The target is phosphoribosylglycinamide formyltransferase.

Target sequence: MLNYLGILASGSGSNMEAIANAISNKEINAQIRVVIYNNPDAKVKERAERLGIPAVLINHRDYKSREDLDRAIIQTLNEYQVNLVIMAGWMRVVTQVLIDAFSDRILNIHPSLLPSFRGTHAIDQALNYGVKIAGCTVHIVSLEVDSGKILEQAAVPVLTSDTVESLQQRIQVQEHIIYPKAIANFLAPVSNT

Starting nanobody, numbered sequentially along its chain: EVQLVESGGGLVQPGGSLRLSCAASGFTLKDIYTIHWVRRAPGKGEELVARIGADNGATYYADSVKGRFTISADISKNTAYLQMNSLRVEDTAVYYCARTDGVDYYGTGLGFIDHWGQGTLVTVSS

The two are predicted to dock like this:
């Protein structure tokens, strides 16, 4: 079975690189076919070039609706024969159009211990609330934001002196561990039939 | 057409207060995810001053303004506000309202802003 990953990223692409390294180390039996990015200046473009991954710009500003953006994304994913979509720092709200095209085959990572701190600015939410334990969650994407089946989680301590930036960095360390793990487990044959 | 129109700037003495308004048109604040206030002081780059997540009310403030400035949004008036108290000379800048139509889980970067207002000048001087 061929596992063809398409990655959606808006920024640095650090999770994409962690996944690519896991594939290179044979921890994930898959191939990254394409990374789609929406911001022309995003660092993920340079990172993808260095890793030898095709990178395609689909600038959301060129589309009249979120659905039209998602239709263009689907067309590109199909051209690359993608069968699993990985949202890795994707900052666009996905629509039912994209979800239906890849039903139960879109993964996302969120920087909180879901169901806590859904939605935007999760790290701000955690710091403002004053939790002592934060984290990250890999889940299957559903139409309700941050509500799909949970695949992996990791806890991250919140330190008294934390800023948004320092907590984000500590969470990202765990993201780079659990996202490749979740993908590998998702693609593994079912062992308890 | 999407528009963000700032108002409420002007000349104020140190220690004074101003309230900036950002009237949105061409979209509904309820439908967007983040409103930002960004400032550009003379000879300086852009600095994120504050932001508010429309979906959950989550706020962020730059350390330079924490405790002095308050961001808010009034969905019924389609307007965001920046209440600026205890103003200092270093707060002198052009203040821009800006939006992100998307999800920003991680950071304070300005590269995800998809629309900017024209700006309103705030001058703090004795």
């Amino acid at each position: 079975m061929l596992n063809y990953l398409g990655i959606l990223a808006s920024g640095s692409g650090s999770n994409m690189e962690a996944i690519a390294n896991a594939i290179s180390n044979k921890e994930i039996n898959a191939q990254i076919r394409v990374v789609i990015y929406n911001n022309p200046d995003a660092k993920v473009k340079e990172r993808a070039e260095r890793l030898g991954i095709p990178a395609v710009l689909i600038n959301h500003r060129d589309y009249k609706s979120r659905e039209d953006l998602d239709r263009a994304i689907i067309q590109t994913l199909n051209e690359y024969q993608v069968n699993l979509v990985i949202m890795a720092g994707w900052m666009r709200v996905v629509t039912q159009v994209l979800i239906d095209a890849f039903s139960d085959r879109i993964l996302n990572i969120h920087p909180s211990l879901l169901p806590s701190f859904r939605g935007t600015h999760a790290i701000d939410q955690a710091l403002n609330y004053g939790v002592k334990i934060a984290g990250c969650t890999v889940h299957i994407v559903s139409l309700e934001v941050d509500s799909g089946k949970i695949l992996e989680q990791a806890a991250v301590p919140v330190l008294t002196s934390d800023t948004v930036e320092s907590l984000q960095q500590r969470i990202q360390v765990q993201e780079h561990i659990i996202y490749p793990k979740a993908i590998a487990n998702f693609l593994a044959p079912v062992s308890n039939t | 057409e999407v528009q963000l129109v700032e108002s409420g700037g002007g000349l104020v003495q140190p220690g004074g207060s101003l309230r900036l308004s950002c009237a949105a048109s061409g979209f509904t604040l309820k439908d967007i995810y983040t409103i930002h206030w960004v400032r550009r002081a003379p000879g300086k780059g852009e600095e994120l001053v504050a932001r508010i997540g429309a979906d959950n009310g989550a706020t962020y403030y730059a350390d330079s303004v924490k405790g002095r400035f308050t961001i808010s949004a009034d969905i019924s008036k389609n307007t965001a506000y920046l209440q600026m108290n205890s103003l200092r000379v270093e707060d002198t800048a052009v203040y821009y309202c800006a939006r992100t139509d998307g999800v920003d889980y991680y950071g304070t970067g300005l590269g995800f802003i998809d629309h900017w207002g024209q700006g309103t000048l705030v001058t703090v001087s004795s």

All structures and changes in binding described here are computed predictions, not laboratory measurements.

What does Y33R/D55K do to the starting design?

Predicted affinity falls sharply. The binder's Tyr33, in CDR1, rests against the target's Val93 and Thr120, and its Asp55, in CDR2, hydrogen-bonds to that threonine's side chain and backbone. The variant cannot be placed reliably on the target. Lysine cannot accept hydrogen bonds as aspartate does, which may contribute, but either edit could be responsible.

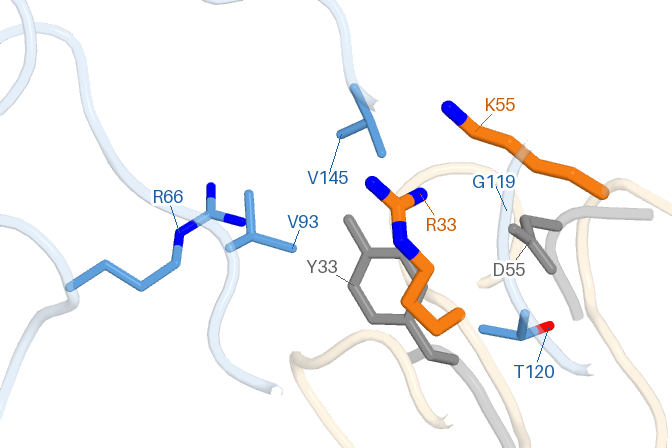
Y33R/D55K, with old side chains in gray, new ones in orange, and target residues including Val93 and Thr120 in blue. Throughout, dashed lines are the polar contacts of just the one model drawn; the text counts only contacts that most of the models share.

How does N56S/T108G fare?

It is predicted to be harmless but no help, so the start remains the running best. In CDR2, Ser56 keeps asparagine's hydrogen bond to the target's Thr120 backbone, adds one to its side chain and touches Gln125. In CDR3, Thr108 has only a faint contact with the target's Glu165 to lose.

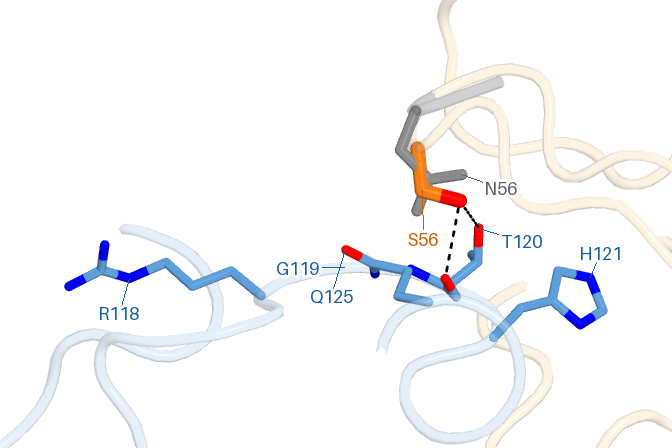
N56S beside target residues including Thr120 and Gln125.

What happens with Y105T/F112H in CDR3?

Predicted affinity holds about steady, and neither edit is kept. The binder's Tyr105 meets the target's His110, Pro111 and Asp146, whereas the smaller threonine bonds through its backbone to the target's His121. The binder's His112 still meets the target's Ser10 and Asn39, the latter now by a hydrogen bond, but leaves Met91. Neither original ring seems essential.

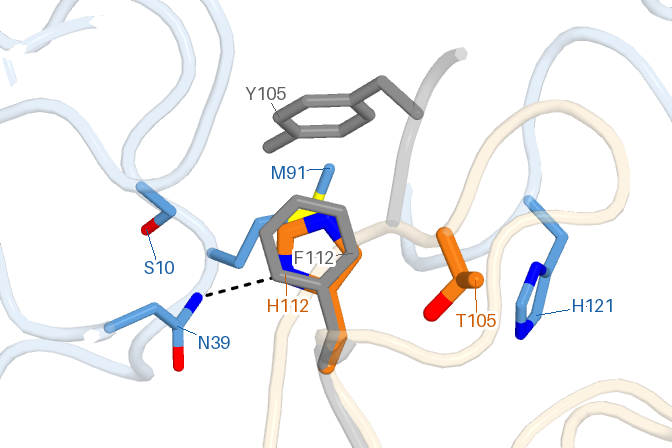
Y105T/F112H near target Ser10, Asn39, Met91 and His121, with the old binder laid onto the new pose.

What comes of G111L/D114S?

This pair is predicted to be very harmful and is dropped. Beforehand, the binder's Gly111 only grazes the target's Asn39 and Arg61, and its Asp114 the target's His60, Arg61 and Arg92. The variant has no dependable modelled position. Removing a negative charge near two arginines may matter, though such faint contacts do not explain so large a loss.

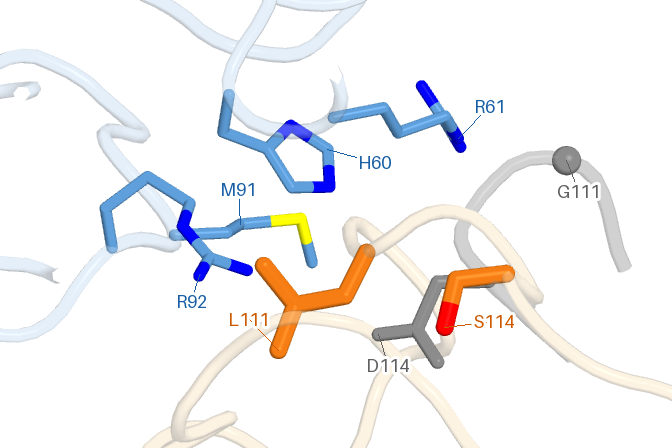
G111L/D114S laid onto the earlier design's pose, near target His60, Arg61, Met91 and Arg92.

How does the design respond to R51Y/D101W?

Predicted affinity decreases greatly. In the running best, the binder's Arg51 forms a salt bridge with the target's Asp124, and its Asp101 pairs with the target's Arg66 and Arg92. No convincing complex emerges for the variant, plausibly because bulky neutral rings cannot replace those charge pairs.

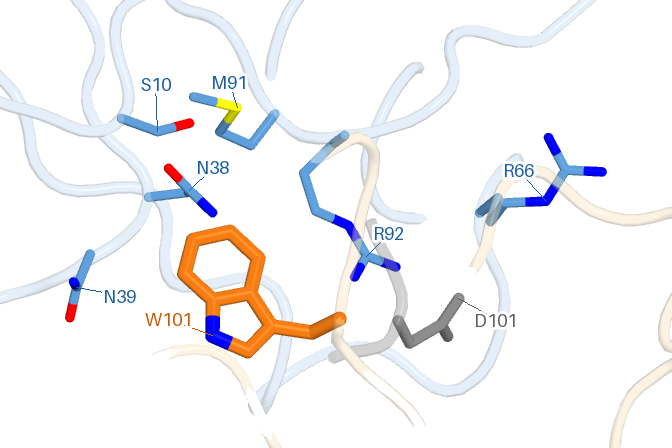
D101W among target residues including Arg66 and Arg92.

What about R51K/Y105N?

Predicted affinity is essentially unchanged, and the start stays in place. The binder's Lys51 still lies against the target's His121 but loses arginine's hydrogen bond there and its salt bridge to Asp124. The binder's Asn105 bonds to the target backbone at Gly119, His121 and Ala122. These bonds may offset the loss, or the bridge may be dispensable.

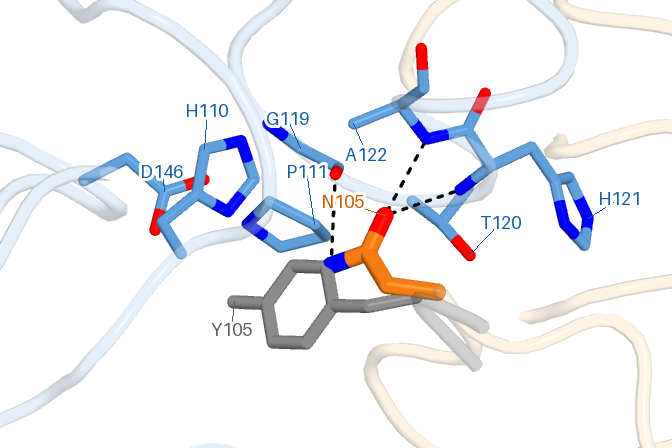
Y105N with target residues including Gly119, His121 and Ala122.

What is the effect of T34L/D101E?

The round brings a steep fall in predicted affinity, and the variant finds no reliable placement. Leucine lacks the hydroxyl with which the binder's Thr34, in CDR1, bonds to the target's His121. Glutamate keeps the charge facing the target's Arg66 and Arg92 but is longer, so it may fit poorly. The two effects cannot be separated.

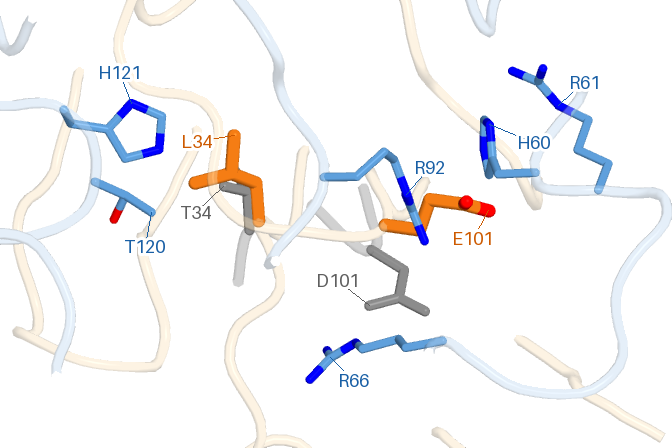
T34L/D101E laid onto the earlier design's pose, near target residues including Arg66, Arg92 and His121.

Where does T34L/G111H lead?

Predicted affinity falls far below that of the start. The binder's Leu34 touches the target's Thr120 instead of bonding to His121, while its His111 makes a backbone hydrogen bond to the target's Arg61. The binder also loses Arg51's salt bridge and Asp55's bond to the target's Thr120 side chain, suggesting a wider disturbance around this loop.

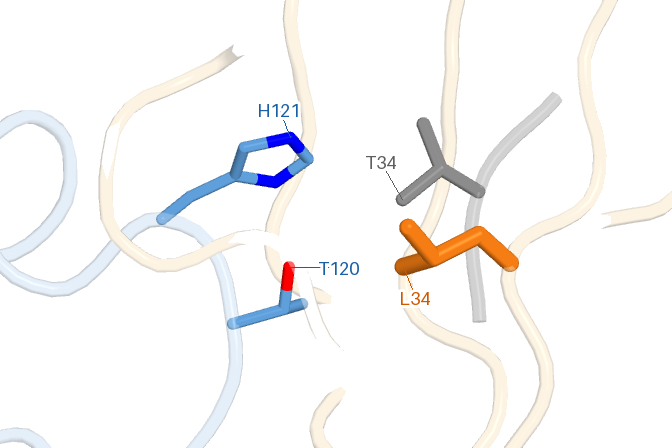
T34L next to target Thr120 and His121.

How does T34Q/Y106L turn out?

It is predicted to be severely harmful, leaving no trustworthy model of the new contacts. The edits replace the binder's Thr34, partner of the target's His121, and its Tyr106, which lies against the target's Pro111 and Gln168 and hydrogen-bonds to Glu175. Glutamine may be too long despite being polar, and leucine cannot supply tyrosine's hydroxyl.

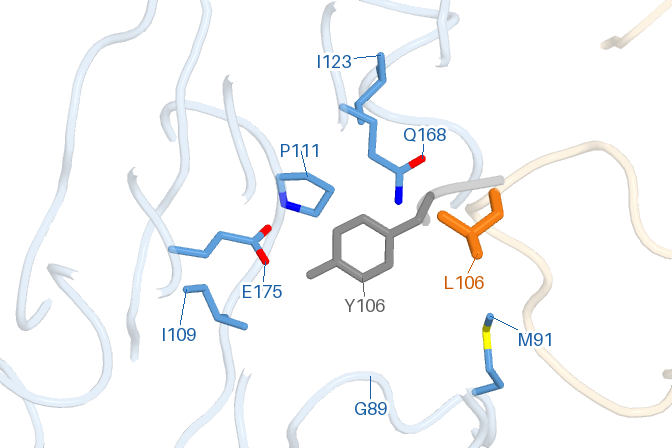
Y106L among target residues including Pro111, Gln168 and Glu175.

What does D104Q/G111W change?

Predicted affinity rises, and this variant becomes the running best. Where glycine offered almost nothing, the binder's Trp111 spreads over the target's Asn38, Asn39, Pro40 and His60, with hydrogen bonds to Asn39 and, through its backbone, Arg61. The binder's Gln104 trades aspartate's contacts with the target's Met91 and His121 for one with Pro111. The broad indole surface is a plausible source of the gain, though neither edit is tested alone.

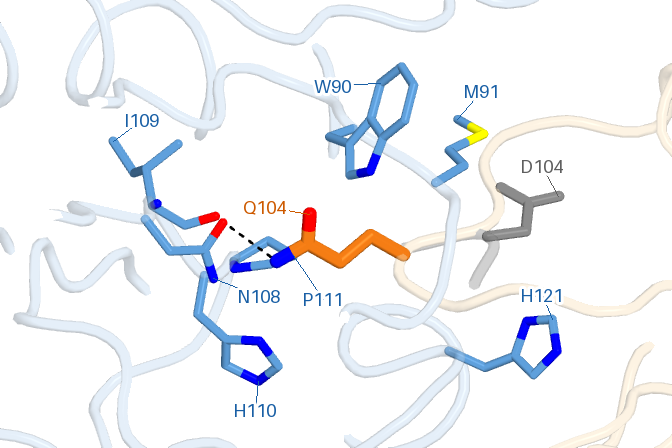
D104Q with target residues including Met91, Pro111 and His121.

What follows from adding Q104N/Y106L/G107R/T108N?

These CDR3 edits are predicted to be harmful and are not kept. The binder's shorter Asn104 no longer rests on the target's Pro111, and its Leu106 meets the target's Met91 in place of tyrosine's Pro111, Ile123 and Gln168. Its Arg107 reaches the target's Val164, while position 108 stays peripheral. Lost packing around Pro111 may outweigh the additions.

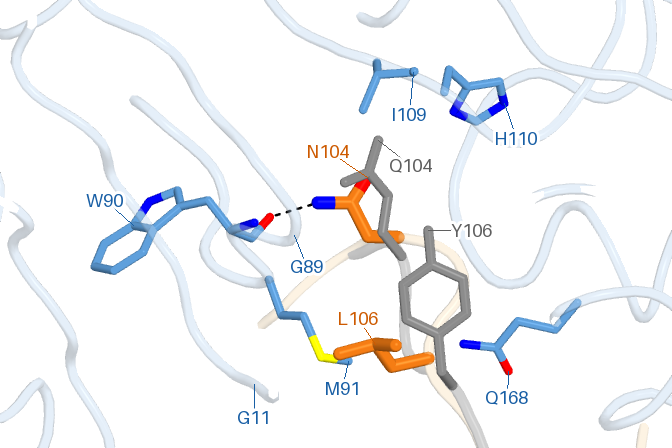
Q104N/Y106L near target residues including Met91, His110 and Gln168.

How does N56S/V103T compare with the running best?

Predicted affinity increases, so both edits are carried forward. The binder's Ser56 preserves asparagine's contacts with the target's Thr120 and Gln125. In CDR3, Thr103, a polar residue shaped like valine, keeps the backbone bond to the target's Met91, adds another to His121 and touches Val93. The changed contacts point toward position 103, but the result belongs to the pair.

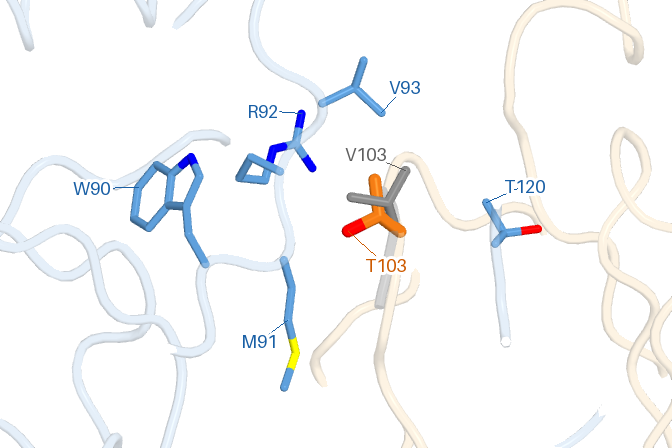
V103T beside target residues including Met91 and Val93.

What results from Y33F/D101K/G102N/F112Y?

A large decrease in predicted affinity rules the set out, and no credible complex is modelled. The binder's Tyr33 and Gly102 have only glancing contacts beforehand, and its Phe112 leans on the target's Met91. D101K puts a positive charge where aspartate pairs with the target's Arg66 and Arg92, so repulsion is a likely contributor.

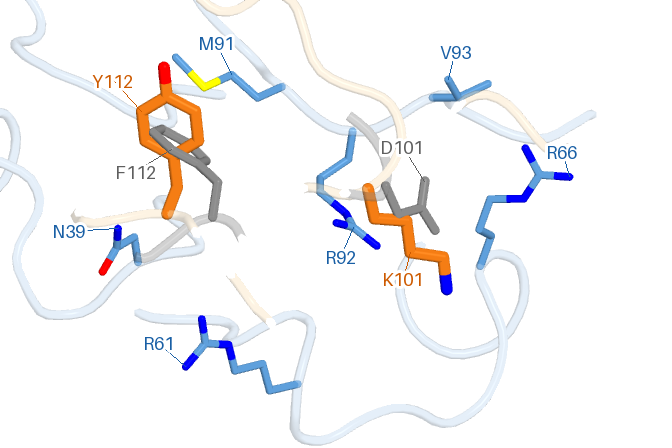
D101K/F112Y with target residues including Arg66, Met91 and Arg92.

What does a round with A54T/T100S/T108N/G109D bring?

The set is predicted to be helpful and joins the running best. None of these positions, one in CDR2 and the rest in CDR3, holds a steady target contact before or after, so direct contacts do not explain the gain. Elsewhere, the binder's Tyr33 settles against the target's Arg66 and its Asp101 engages the target's Val93, while some backbone bonds disappear. A change in loop shape is one possible reason.

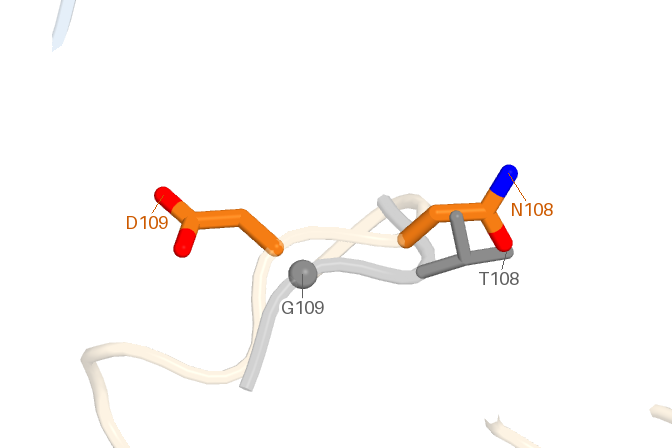
T108N/G109D, with no target residue close enough to be drawn.

How does T34M/G53A do?

Predicted affinity falls, and the edits are discarded. The binder's Met34 touches the target's Thr120 and His121 but lacks threonine's hydrogen bond, and Ala53 in CDR2 now presses on the same Thr120. The binder's Arg51 salt bridge and a Ser56 hydrogen bond vanish, perhaps because the extra bulk crowds this target loop.

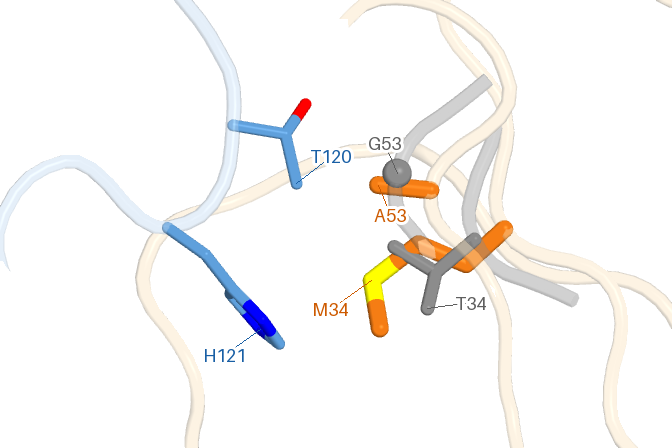
T34M/G53A beside target Thr120 and His121.

Which design is best overall?

It carries A54T/N56S/T100S/V103T/D104Q/T108N/G109D/G111W, and its predicted affinity is far above that of the start.

Final sequence: EVQLVESGGGLVQPGGSLRLSCAASGFTLKDIYTIHWVRRAPGKGEELVARIGTDSGATYYADSVKGRFTISADISKNTAYLQMNSLRVEDTAVYYCARSDGTQYYGNDLWFIDHWGQGTLVTVSS

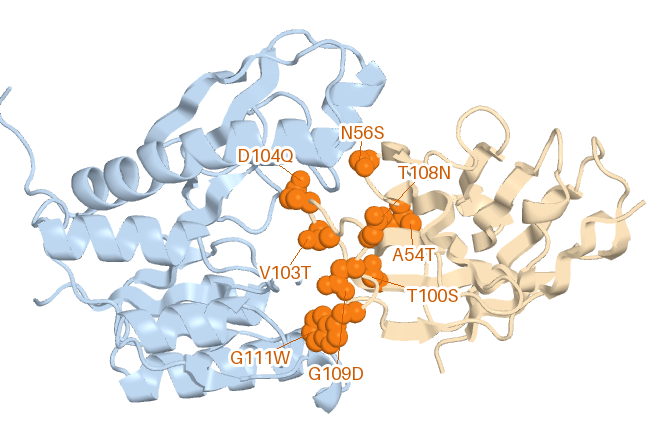
The whole final complex, with the target in pale blue, the binder in pale orange and side chains that differ from the start as orange spheres.

What does this target want from a binder?

The predictions favor short polar side chains around the target's Thr120 and His121: threonine at binder position 34, aspartate at 55, and serine or asparagine at 56. They also favor negative charge facing the target's arginines, with the binder's Asp101 pairing with Arg66 and Arg92, and its Asp114 with Arg61 and Arg92. At binder position 51, arginine bridges to the target's Asp124, though lysine is tolerated in one combination.

In the favored CDR3, Trp111 provides a broad aromatic surface for the target's Asn39, Pro40, His60 and Arg61, while the binder's Phe112 covers the target's Ser10 and Met91. The binder's Thr103 and Gln104 bond to the target backbone around His121. Binder positions 105 and 112 tolerate some polar replacements.

The predictions argue against larger residues at binder position 34, replacing Asp101 even with glutamate, leucine in place of Tyr106, and removing the negative charge at 55 or 114. Each warning comes from combined edits, so the blame on any single position remains an inference.